A binder for this site on the Hedgehog/intein hint domain protein from Bacillota faces a chemically mixed surface. Nonpolar side chains on the target's strands lie beside helices and loops rich in arginine, histidine, amides and carboxylates. Covering the nonpolar groups is generally favorable, but any polar group buried with them gives up water and needs a new partner.

The target sequence is: MSTKGASNRYPTTRNGNHRMTSGHINYAWAKAFNKRTLYDHFRRHGEQMKCDTQEAYAAKAVKFANTIDKKNCISFVAKNGTTFKFNKKDGTFAVIIKEKIVVTYFKPQEGIAYYRHQIELNKKK

The starting design, a 79-residue minibinder, is: MSKADELEVIVNHLNRMEFDLEGILTALEVKMASGKGTGETKRLYREVLEIYDPVSKANRIFVRKFRREDRAERRRNGQ

Here is the predicted structure of the unmutated complex.
Amino acid sequence: MSTKGASNRYPTTRNGNHRMTSGHINYAWAKAFNKRTLYDHFRRHGEQMKCDTQEAYAAKAVKFANTIDKKNCISFVAKNGTTFKFNKKDGTFAVIIKEKIVVTYFKPQEGIAYYRHQIELNKKK
Amino acid sequence: MSKADELEVIVNHLNRMEFDLEGILTALEVKMASGKGTGETKRLYREVLEIYDPVSKANRIFVRKFRREDRAERRRNGQ
């Protein structure tokens, strides 16, 4: 028999309900870059992101994901918990899954158009 | 259409292909990293990456060709 749903110990409106501010809810807290694909991403994007090592690339990606910059950064959280984050000033784009793992980090040549396209593809998820 | 213009068209198409492939890789990777991928998802990721790599390499080659020709054209035109 399943439990009858969520615990009532944490009321929905206050139990980490992510409505404290829409901007704060839209930022994901990342623990790491995906280790399984880090080499692939470093190989593809490391020079662009000015990183000499995989470790530096992963660290910068996590730092970007965790930086709160309401002036320059925008984000969207899909229904599956994936966060798409973009810095309007320098064109940096990242994807962070709800497991707090960064899965991509680079500067798309198409800039904000790339971000908007990703949002469009993910609005129904 | 000048030689630089022709190279620019090629670069624009290669750039578009590379970024579309990046989007596909991201979608597959989100599934794998979130524990929702299968062996098929991993196989598709590797197959798409095998397409991405030569496209990206071609892109870098044609960008260099374009920049070299564009600079030469500007010098011929006094710019």
């Amino acid at each position: 028999m399943s439990t009858k749903g969520a615990s009532n110990r944490y009321p929905t409106t206050r139990n980490g309900n992510h409505r404290m501010t829409s901007g704060h809810i839209n930022y994901a807290w990342a623990k790491a870059f995906n280790k399984r694909t880090l080499y692939d991403h470093f190989r593809r994007h490391g020079e662009q992101m000015k990183c000499d090592t995989q470790e530096a690339y992963a660290a910068k990606a996590v730092k970007f994901a965790n930086t709160i910059d309401k002036k320059n950064c925008i984000s969207f959280v899909a229904k599956n918990g994936t966060t798409f984050k973009f810095n309007k000033k320098d064109g940096t784009f990242a994807v962070i899954i709800k497991e707090k793992i960064v899965v991509t980090y680079f500067k798309p040549q198409e800039g904000i158009a790339y971000y908007r396209h990703q949002i469009e593809l993910n609005k129904k998820k | 259409m000048s030689k630089a213009d022709e190279l620019e068209v090629i670069v624009n198409h290669l750039n578009r292909m590379e970024f579309d492939l990046e989007g596909i890789l991201t979608a597959l990777e989100v599934k794998m990293a979130s524990g929702k991928g299968t062996g098929e998802t991993k196989r598709l990721y590797r197959e798409v990456l095998e397409i991405y790599d030569p496209v990206s390499k071609a892109n870098r080659i044609f960008v260099r060709k374009f920049r070299r020709e564009d600079r030469a054209e500007r010098r011929r035109n006094g710019q």

Every structure and every effect on binding described here is computed, and none is measured.

The binder meets the target with two helices. On helix 1, N15 hydrogen bonds to target Q109, and F19 rests against target Y114. Binder E22 forms a salt bridge with target R44, hydrogen bonds to H45 and lies against F106, while T26 and V30 cover the target's V95 and I97. Binder E29 hydrogen bonds to target N34, T37 and H41. From helix 2, R46 and D53 pair with target D40 and R43, and L49 and Y52 lie against target R44. This design is the first running best.

The first mutant, F19Y/A33M/L49R, is predicted to weaken the interaction with the target. Beforehand, binder F19 touches target Y114, A33 grazes target N34, I97 and V103, and L49 sits on target D40 and R44. The mutant yields no reliable pose, so its contacts are unknown. An arginine near target R44 could be repelled, and methionine could crowd the space around A33, but neither effect is isolated.

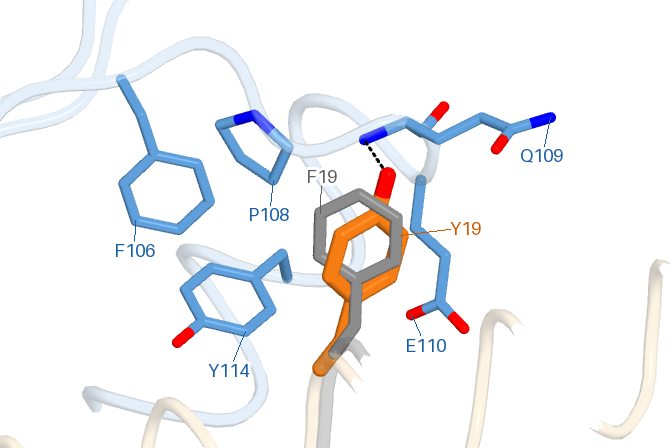
Binder F19Y beside target F106, Q109, E110 and Y114, with the old side chain gray, the new one orange and target residues blue. Only one of the repeated predictions is pictured each time, with dashes for its possible hydrogen bonds; the discussion ignores those that don't recur across predictions.

L25K/E29S/Y52W is expected to weaken the complex greatly, and its placement on the target is uncertain. In the running best, binder L25 skims target R44 and Y52 leans on it. Lysine would bring positive charge toward that arginine, while serine is probably too short to keep the hydrogen bonds of binder E29. Any of the three replacements may contribute.

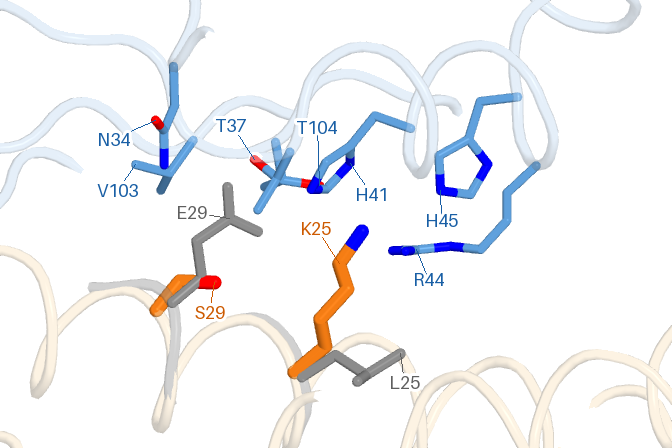
E29S and L25K, laid onto the earlier design's pose, with target N34, T37, H41 and R44.

Once A4V/A27E/N59R is made, the binder is predicted to grip the target more tightly than the running best does. None of the original residues has a steady target contact, and V4 still has none. On helix 1, E27 gains a salt bridge with target K125, and on helix 2, R59 just reaches target Q109. A close approach between the like charges of binder K42 and target R36 also disappears. The gain belongs to the set, and all three replacements are carried forward in the new running best.

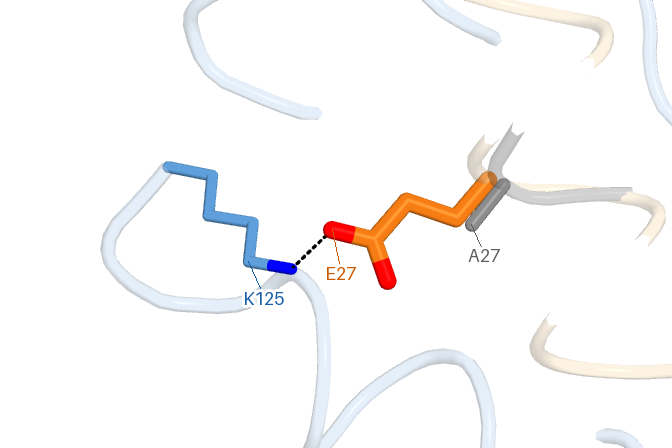
Binder A27E with target K125.

Of the running best and its L25F mutant, the better predicted binder is the running best. Phenylalanine presses against target R44, which leucine only brushed, and the salt bridge from binder R46 to target D40 is gained. However, binder E29 loses its hydrogen bond to target N34 and its contact with V103. The ring may win its contact by disturbing the next turn of helix 1.

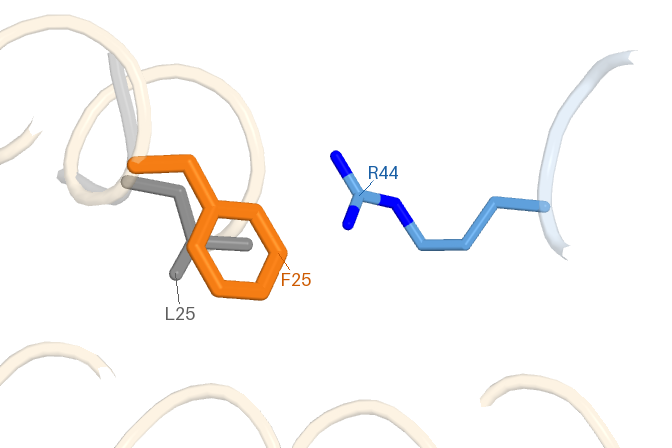
Binder L25F with target R44.

F19Y, made alone, leaves the predicted interaction about where it is. Both rings lie against target E110, Y114 and H117, and the added hydroxyl finds no new partner. This suggests that the first mutant suffers from A33M or L49R, although the background differs.

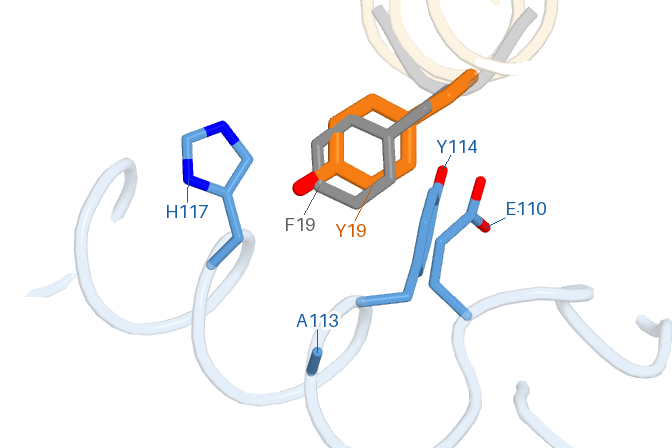
Binder F19Y with target E110, A113, Y114 and H117.

L25W is expected to weaken the complex. Where leucine hardly meets target R44, the indole spreads over D40, H41 and R44. Meanwhile, binder E22 loses its hydrogen bond to target H45, and binder L49 comes off target R44. As with phenylalanine, a large ring here appears to add contact at the expense of its neighbors.

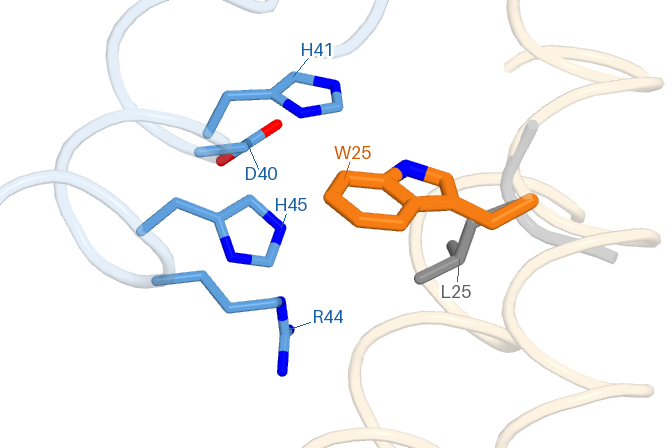
Binder L25W with target D40, H41, R44 and H45.

With L25Y/E29K/R59H in place, the modelled grip is far looser than that of the running best, and no dependable pose emerges. Lysine reverses the charge of the glutamate that bonds to target N34, T37 and H41, a plausible cause. Yet the mutant also puts a ring at binder position 25 and alters the residue near target Q109, so the loss cannot be apportioned.

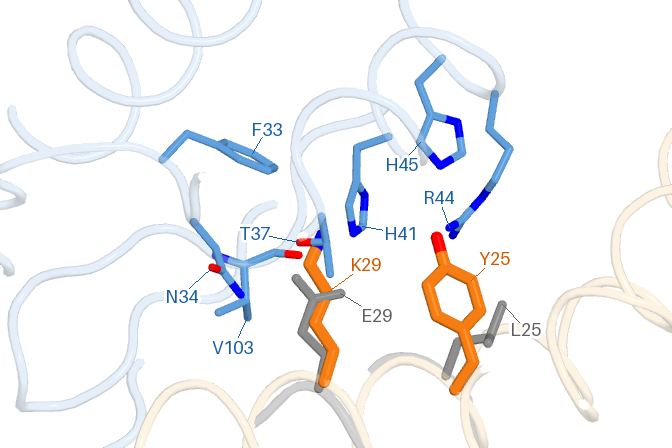
E29K and L25Y, laid onto the earlier design's pose, with target N34, T37, H41 and R44.

Between the running best and L25V/E29D/S34Q, the predictions favor the running best. Valine, like leucine, only grazes target R44. Binder Q34 gains a hydrogen bond and packing with target E99, and binder A33 settles against target N34. But D29, a methylene shorter than glutamate, keeps the hydrogen bond to target H41 while losing those to N34 and T37, and binder E22 loses its bond to target H45. The shortened reach may outweigh the gains, though it is not tested alone.

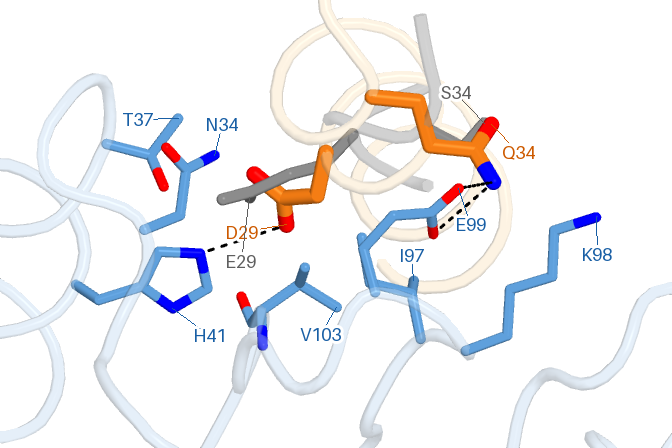
Binder E29D and S34Q with target N34, T37, H41, E99 and V103.

L25R/T26L/L49Y sharply weakens the predicted interaction and leaves the binder without a trustworthy pose. In the running best, T26 fits against target V95, while L25 and L49 both lie near target R44. Repulsion from that arginine and crowding by the larger side chains are both reasonable guesses.

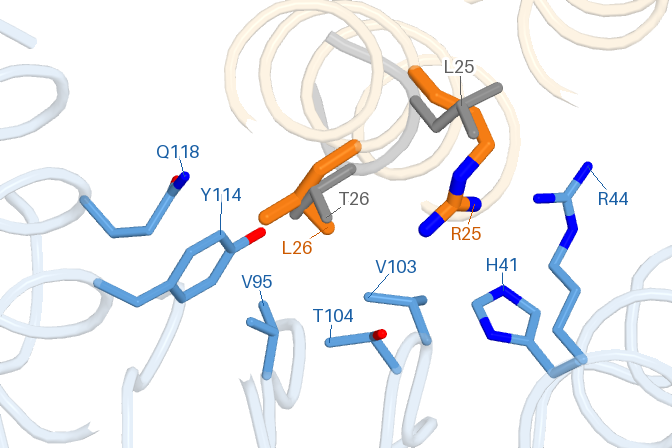
Binder T26L and L25R with target H41, R44, V95 and V103.

Y52R is expected to weaken the complex. The new arginine on helix 2 still lies along target R44, as tyrosine did, but now sets like charges side by side. Binder E22, the salt-bridge partner of R44, also loses its contacts with target H45 and F106. Repulsion probably unsettles this whole cluster.

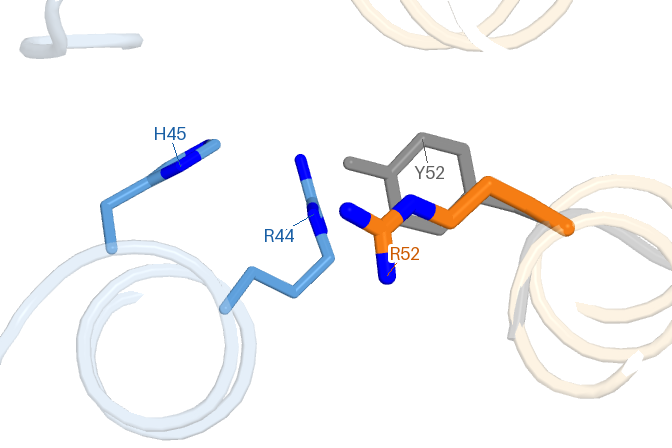
Binder Y52R with target R44 and H45.

Once S34V is made, the binder is predicted to hold the target more loosely than the running best does. Serine lightly touches target I97 and E99, whereas valine sits firmly on I97, joined by binder A33. In exchange, binder V30 leaves I97, T26 leaves target V95, and E29 loses its bond to target N34. New packing at this end of helix 1 seems to displace the established fit.

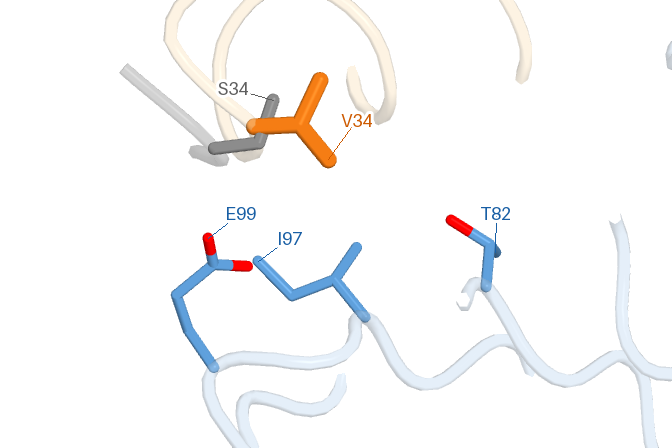
Binder S34V with target T82, I97 and E99.

Of the running best and N15Y, neither is clearly the better predicted binder. Asparagine, which in this background only brushes target E110, gives way to a ring resting on target Q109. Binder R16 gains a salt bridge with E110, but binder K42 again approaches target R36 and binder E22 loses contact with target Y114. These changes may cancel, and N15 stays.

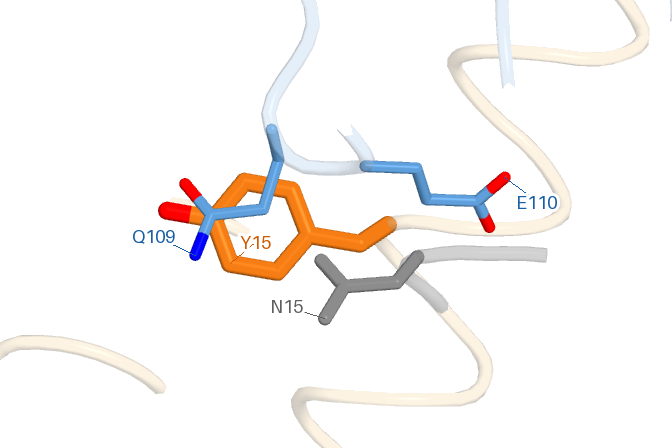
Binder N15Y with target Q109 and E110.

F19L/D20E/E22Q leaves the computed interaction essentially unchanged. Leucine keeps contact with target Y114 but gives up E110 and H117, while binder E20 reaches far enough to hydrogen bond to H117. Binder Q22 still lies on target F106 and Y114, without the salt bridge to R44 or the bond to H45. The new bond may offset the losses, or the lost contacts may be worth little. The mutant is not carried forward.

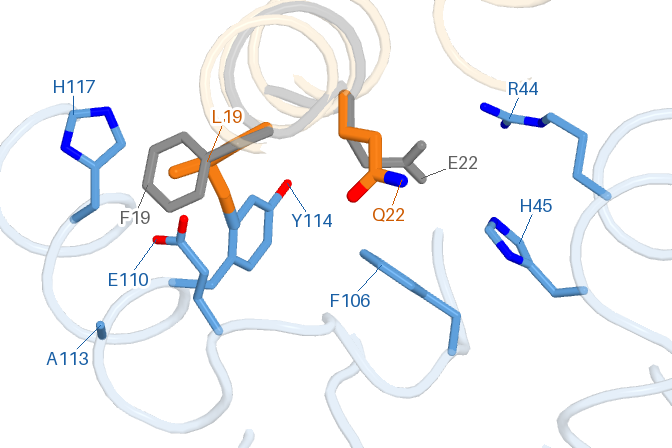
Binder E22Q and F19L with target R44, H45, F106, Y114 and H117.

L25K on its own is expected to weaken the complex severely, and no reliable pose remains. Although leucine scarcely touches target R44, a lysine there would presumably bring its charge close to the arginine. This replacement could by itself account for the result of L25K/E29S/Y52W, which therefore says little about E29S.

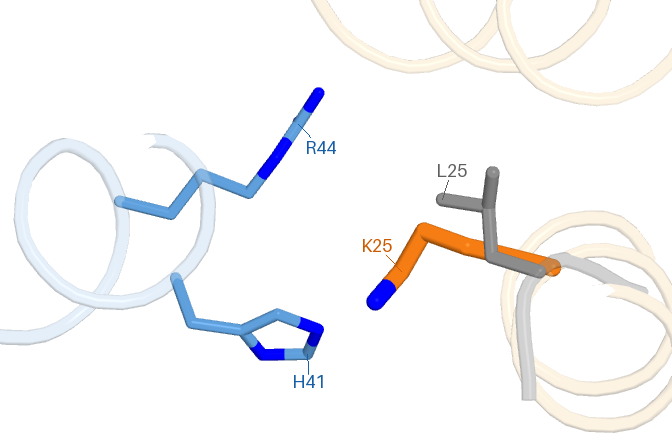
Binder L25K with target H41 and R44.

With D20A/E27P/A33V, the predicted grip is far looser than that of the running best, and the binder cannot be placed with confidence. Proline removes the charge that pairs with target K125 and, lacking a backbone amide hydrogen, may distort helix 1. Valine may also crowd target N34, I97 and V103, and alanine may forgo the faint contact of binder D20 with target H117. These possibilities are not separated.

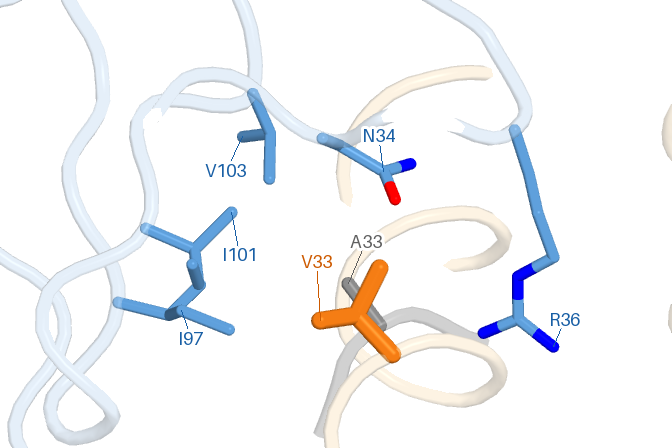
Binder A33V with target N34, I97 and V103.

Between the running best and the reversion E27A, the predictions favor neither. The salt bridge to target K125 goes, and alanine makes no steady contact. That bridge thus appears to contribute little, and it cannot alone explain the gain from A4V/A27E/N59R. The running best keeps E27.

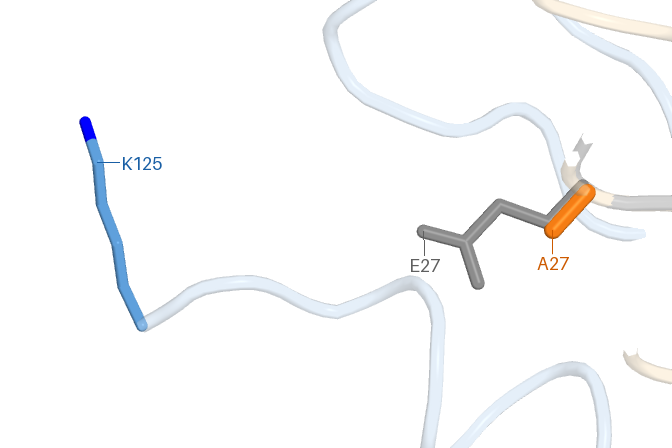
Binder E27A with target K125.

F19D greatly strengthens the predicted interaction. Phenylalanine lies against target E110, Y114 and H117, whereas aspartate tucks against P108, Q109 and Y114 and hydrogen bonds to the backbone of Q109 and E110. Backbone amides in a loop are good donors for a carboxylate, which may explain why aspartate achieves what tyrosine and leucine do not. It does approach the like charge of target E110, but binder R16 now packs and pairs with that glutamate, plausibly easing the repulsion. Binder N15 also gains packing against target Q109, while binder E22 loses contact with target Y114. The replacement is kept.

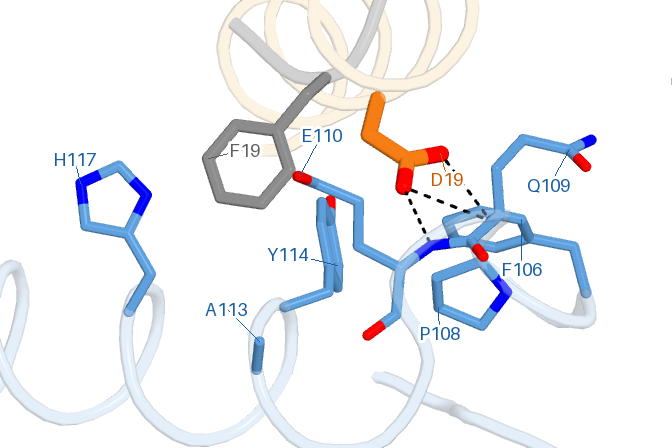
Binder F19D with target P108, Q109, E110, Y114 and H117.

The best design overall is A4V/F19D/A27E/N59R, which has a confidently modelled interface and is predicted to bind far better than the start.

Its sequence is: MSKVDELEVIVNHLNRMEDDLEGILTELEVKMASGKGTGETKRLYREVLEIYDPVSKARRIFVRKFRREDRAERRRNGQ

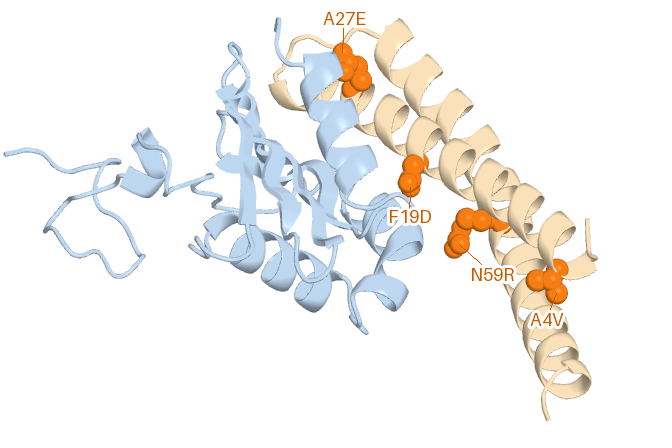
The whole final complex, with the target pale blue, the binder pale orange and the side chains that differ from the start as orange spheres.

The predictions favor a binder whose first helix offers carboxylates to the target's polar groups. The clearest case is aspartate at position 19, facing the backbone of target Q109 and E110, with R16 nearby to pair with E110. Glutamate at 29 reaches target N34, T37 and H41, and every mutant that replaces it fares worse, though always with other replacements present. Glutamate at 22 links target R44 and H45, but glutamine is tolerated in one combination, and the charge at 27 appears dispensable. Compact T26 and V30 cover target V95 and I97. On helix 2, the favored design keeps R46 and D53 opposite target D40 and R43, uncharged L49 and Y52 against target R44, and R59 hydrogen bonded to target Q109.

The predictions disfavor positive charge near target R44, whether at binder position 25 or 52. They also disfavor aromatic rings in place of L25, valine at 34 and, less certainly, proline within helix 1. At this site, added bulk tends to cost existing contacts, and the largest predicted gain comes from a short polar side chain matched to the target's backbone.